# A nanobody interface with a Eubacteriales MoaB/Mog domain-containing protein

A helical phenylalanine, enclosed by the framework and CDR3 of the starting nanobody, was the most distinctive residue of the site on this MoaB/Mog domain-containing protein from Eubacteriales. Its helix mixed hydrophobic and charged side chains, and a neighbouring strand paired with the CDR3 backbone.

Target sequence: MRAEIISVGTEILLGDIVNTNAQFLAKELAAIGIAVYNQTVVGDNEERMLKAFKNAFEKCDLIVTTEVRC

Starting nanobody: QVQLVESGGGLVQAGGSLRLSCAASGRISGIELIGWFRQAPGKEREFVAVVEPNGDRIDYAHSVKGRFTISRDNAKNTVYLQMNSLKPEDTAVYYCAVLQQQTLGIYITYWGQGTQVTVSS

All structures and binding effects described here came from computational prediction, not from experiment. Residues were numbered sequentially along each chain, without an antibody numbering scheme. Each variant was compared with its parent, the best design at that point.

## CDR2 and the acidic end of the helix

R57L/I108V gave a poorer predicted binder than the starting design. In CDR2, R57 had formed a salt bridge with target E46, which leucine cannot do, while I108 in CDR3 had only grazed target L62 and I63. The lost charge was a plausible cause, but the variant could not be placed reliably on the target.

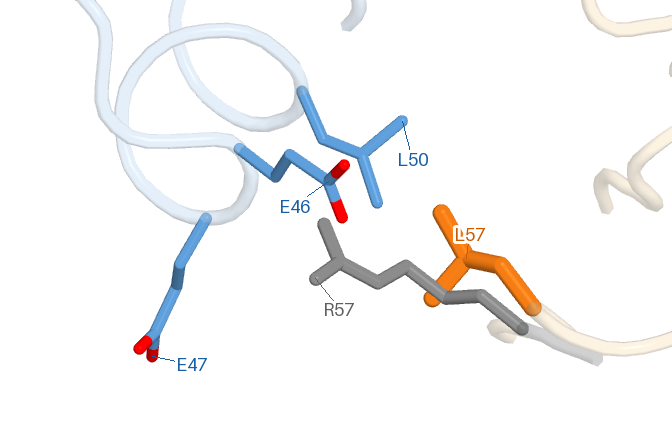
R57L laid onto the parent's pose near target E46, E47 and L50, with the old side chain gray, the new one orange and target residues blue. Each close-up shows one of several predicted models, with close polar atoms joined by dashes; a bond that most other predictions lack is treated as absent in the text.

E52L strengthened the modelled interaction and was carried forward. The CDR2 glutamate had sat close to target E46, whereas leucine rested against both E46 and L50. This single substitution probably helped by exchanging charge repulsion for nonpolar contact.

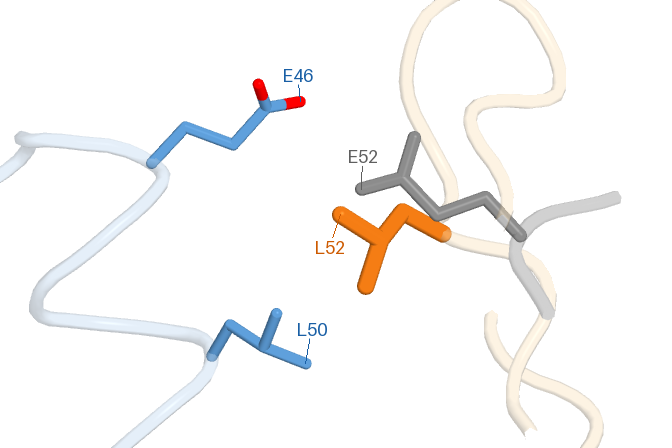
E52L beside target E46 and L50.

## The loops across the helix and strand

Predicted affinity rose again with N54H/L99E, which became the parent. Binder position 54 in CDR2 went from marginal contact to none that persisted. In CDR3, E99 kept the leucine's contacts with target F53 and F57 and made a hydrogen bond to target T65. Glutamate may suit this boundary, with its methylenes against the rings and its carboxylate near the threonine, although its effect was not isolated.

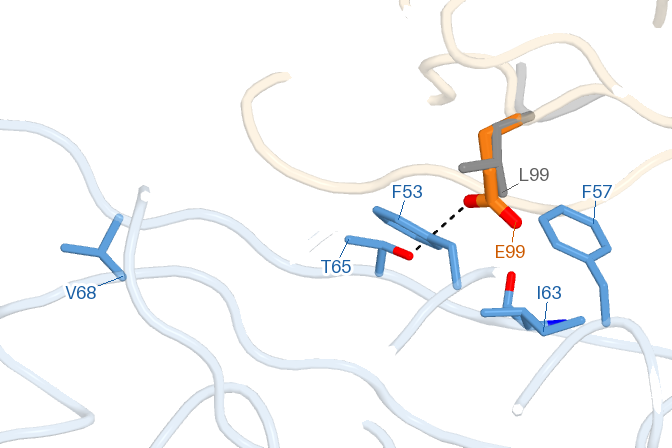
L99E among target F53, F57, I63, T65 and V68.

E99P weakened the modelled interaction. Proline still met both target phenylalanines but lacked the bond to T65. The pose also shifted, and framework R45 lost its hydrogen bonds to the target backbone at F57 and C60. Both the missing polar group and proline's constrained backbone may have contributed.

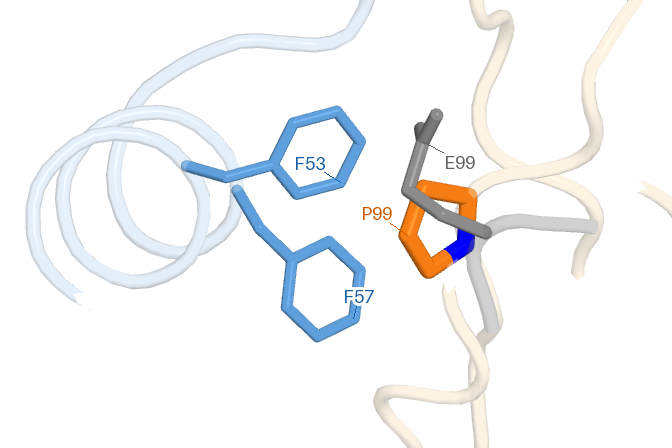
E99P with target F53 and F57, the parent laid onto the new pose.

V50I/G105D left predicted affinity about the same and was not retained. Either side chain at CDR2 position 50 lay against target L50. In CDR3, D105 preserved glycine's backbone hydrogen bonds with target T66 and E67 and added a bond to target N21, without evident net benefit.

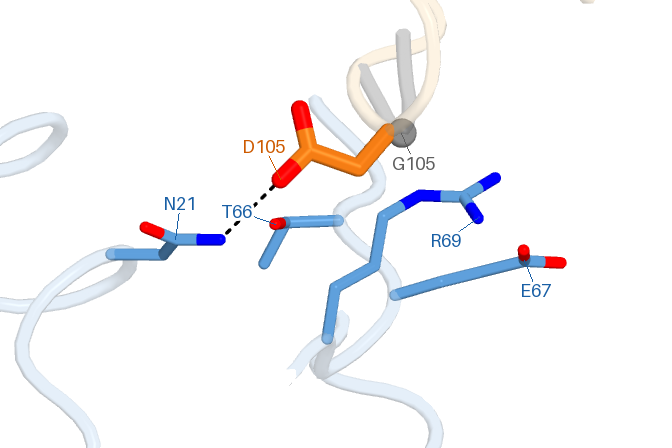
G105D with target N21, T66, E67 and R69.

The G55A/V98Y variant was a poorer predicted binder. A55 in CDR2 came just within reach of target E46, while Y98 in CDR3 lost valine's faint contact with target F57. These small differences did not explain the decline.

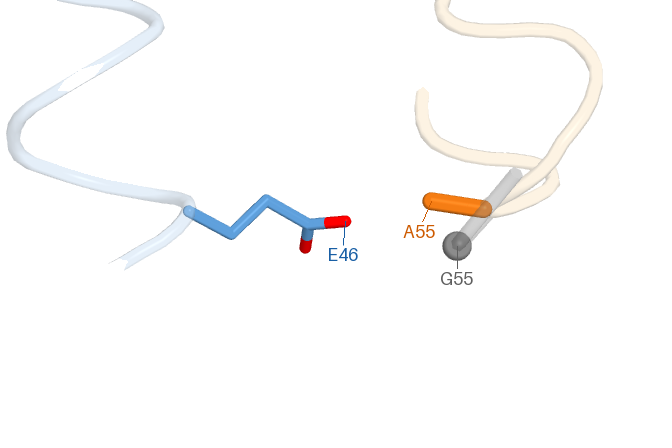
G55A near target E46.

V98A/I106V, both in CDR3, also lowered predicted affinity. V106 skimmed target L25 and the strand as isoleucine had, but A98 no longer reached target F57, and the salt bridge from framework R45 to target D61 disappeared. Since larger and smaller replacements had both accompanied losses, V98 may have supported the shape of the loop.

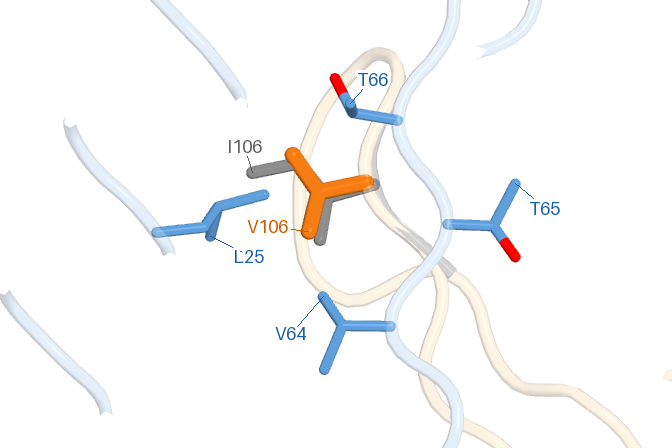
I106V with target L25, V64, T65 and T66.

## The strand edge and the helix face

With I28T/G55S/T109S, the modelled interaction became much stronger, and this variant took over as parent. Position 28 in CDR1 made no lasting contact before or after. S55 gave CDR2 a hydrogen bond to target E46. In CDR3, S109 kept threonine's contacts with target F57 and I63, including the hydrogen bonds to the I63 backbone.

Nearby, binder I34 settled against target F53 and F57, while binder L33 and E99 withdrew from F53. The new hydrogen bond, repacking around the smaller serine, or both could have accounted for the gain.

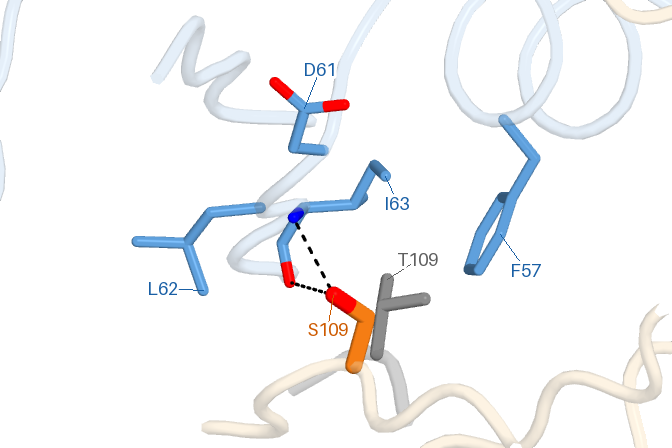
T109S with target F57, D61, L62 and I63.

V50M/R57V/S109M produced a far poorer predicted binder. Both methionines reached more of the target, but M109 lacked the hydroxyl that had bonded to the backbone of target I63. V57 also gave up the arginine's salt bridge, which in this parent was with target E47. Broader nonpolar contact apparently could not replace these polar interactions.

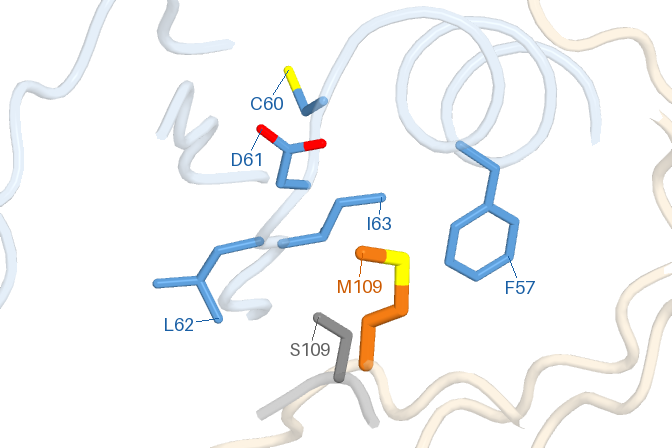
S109M with target F57 and C60 through I63.

Predicted affinity fell sharply for I34L/R57Y/S109P as well. No dependable pose emerged, so any explanation rested on the parent's contacts. The substitutions reshaped the CDR1 side chain lying against target F53 and F57, removed the charge facing target E47, and eliminated both the amide hydrogen and the hydroxyl available to target I63.

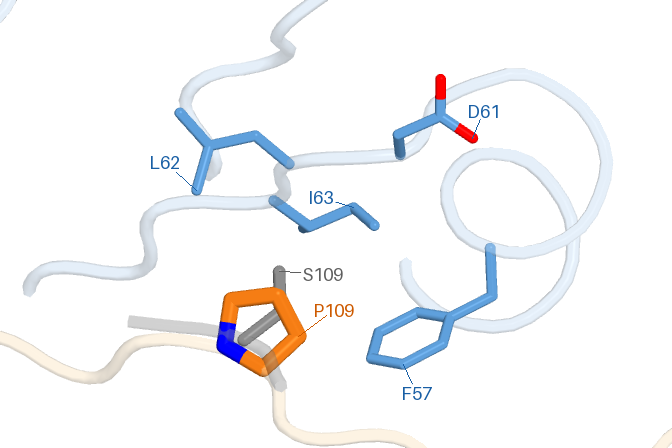
S109P with target F57, D61, L62 and I63.

V98D/G105L/S109R made the modelled interaction much weaker. In a shifted pose, the backbone of binder residue 105 paired with target T65 instead of E67, and that of residue 109 with target D61 instead of I63. D98 had no stable partner. R109 gained a salt bridge to target D61, but this seemingly did not compensate for the altered strand register.

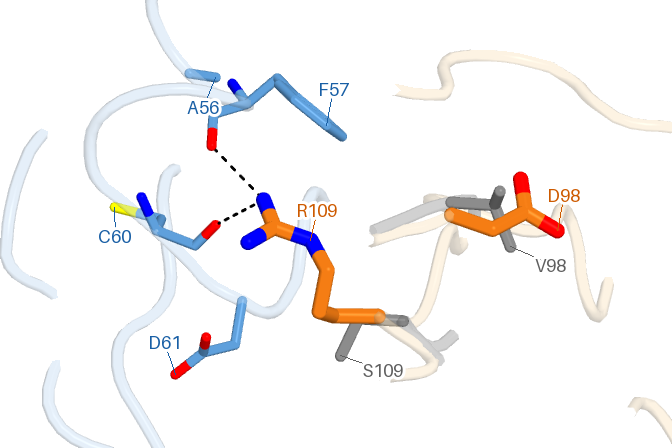
S109R and V98D with target A56, F57, C60 and D61, the parent laid onto the new pose.

V50I/D59S/I108V made no appreciable difference to predicted affinity, and the parent was kept. The conservative substitutions preserved the contacts of binder position 50 with target L50 and K54, and of position 108 with target V64. S59 in CDR2 lost the salt bridge to target K54, suggesting that this pairing was dispensable here.

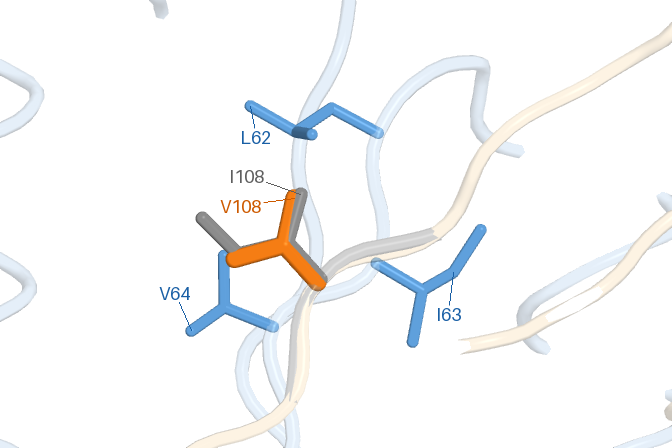
I108V with target L62, I63 and V64.

The CDR3 variant E99R/G105F/Y107S was a much poorer predicted binder. R99 lost glutamate's contact with target F57 and its bond to T65, and S107 lost the tyrosine's packing against target E67. Binder residues 105 and 107 still paired with the target backbone, so strand pairing alone appeared insufficient.

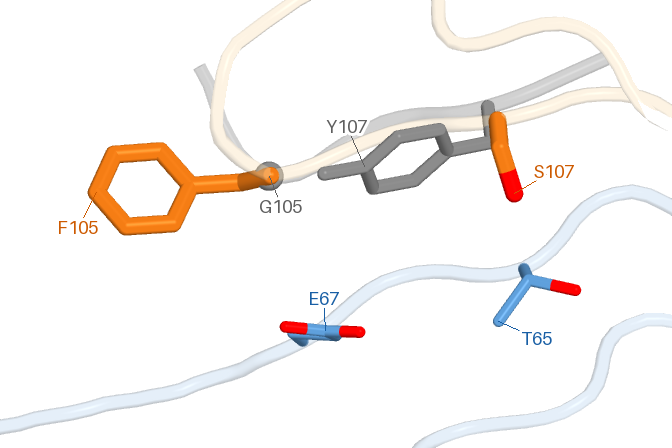
G105F and Y107S with target T65 and E67.

## CDR1 and the aromatic patch

I34A/R57L/S109P greatly lowered predicted affinity. A34 fell short of target F53 and F57, and L57 lay against the helix without a salt bridge. P109 stayed beside target I63 but formed no hydrogen bonds with it, as expected of a residue with no donor. Any of these losses could have mattered.

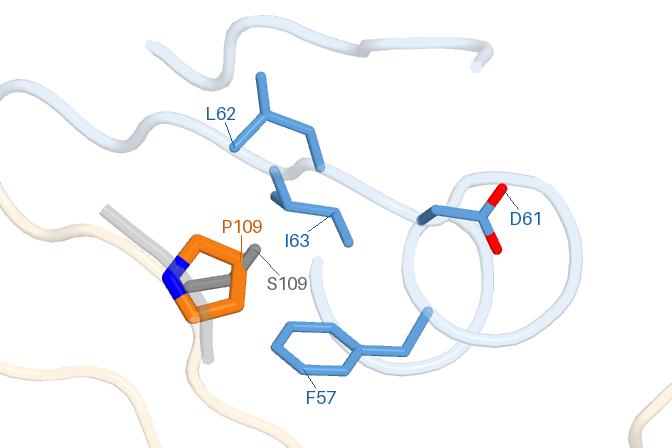
S109P beside target F57 and D61 through I63.

For I34A/R57L/E99L, the modelled interaction was weaker than the parent's. Binder position 34 again lost the aromatic contacts and position 57 the salt bridge, while L99 touched target F53, F57 and T65 without hydrogen bonding. The decline was smaller than with I34A/R57L/S109P, consistent with proline at 109 being costlier than leucine at 99.

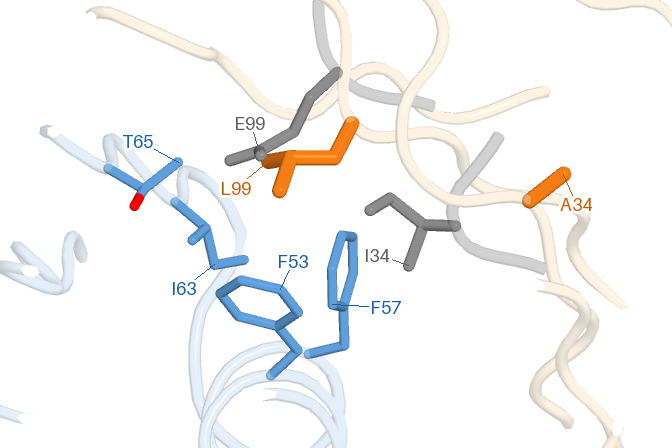
E99L and I34A with target F53, F57, I63 and T65.

The reversion T28I left predicted affinity essentially unchanged, so T28 remained. Neither residue engaged the target consistently. The earlier large gain therefore probably came from G55S, T109S or their combination.

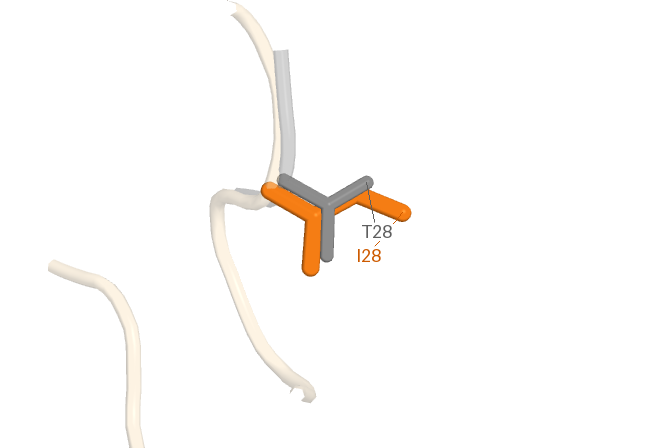
T28I, with no target residue close enough to be drawn.

## The assembled interface

The best design carried I28T/E52L/N54H/G55S/L99E/T109S. It was a far better predicted binder than the starting nanobody, and its interface was modelled with confidence.

Final nanobody: QVQLVESGGGLVQAGGSLRLSCAASGRTSGIELIGWFRQAPGKEREFVAVVLPHSDRIDYAHSVKGRFTISRDNAKNTVYLQMNSLKPEDTAVYYCAVEQQQTLGIYISYWGQGTQVTVSS

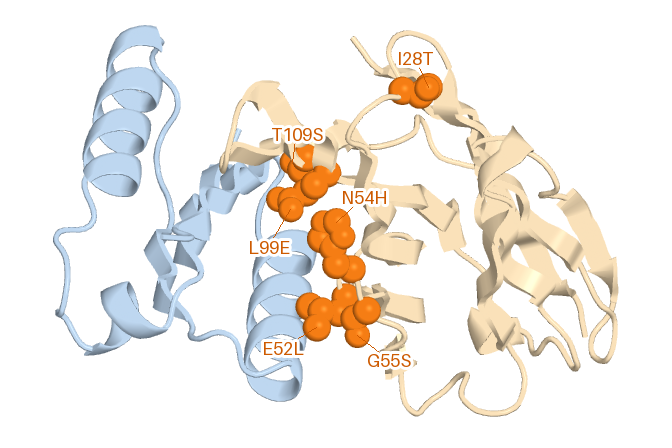
The whole final complex, with the target pale blue, the binder pale orange and side chains differing from the start as orange spheres.

At the acidic end of the target helix, the predictions favored leucine over glutamate at binder position 52, the only improvement traced to a single substitution. Combined substitutions pointed to a small hydrogen-bond donor at 55 and arginine at 57, facing target E46 and E47. Target F57 was surrounded by binder I34, F37, A97 and W111, with framework R45 anchored at target D61 and binder E99 linking F57 to T65.

Along the target strand, the predictions favored backbone pairing through binder positions 105, 107 and 109, with tyrosine retained at 107 and a small hydroxyl-bearing side chain at 109. They disfavored proline at binder position 99 and, on evidence from combined substitutions only, proline or bulky residues at 109 and the replacement of I34, R57 or V98. Extra contacts did not raise predicted affinity in variants that also gave up the hydrogen bond from S109 to the target strand.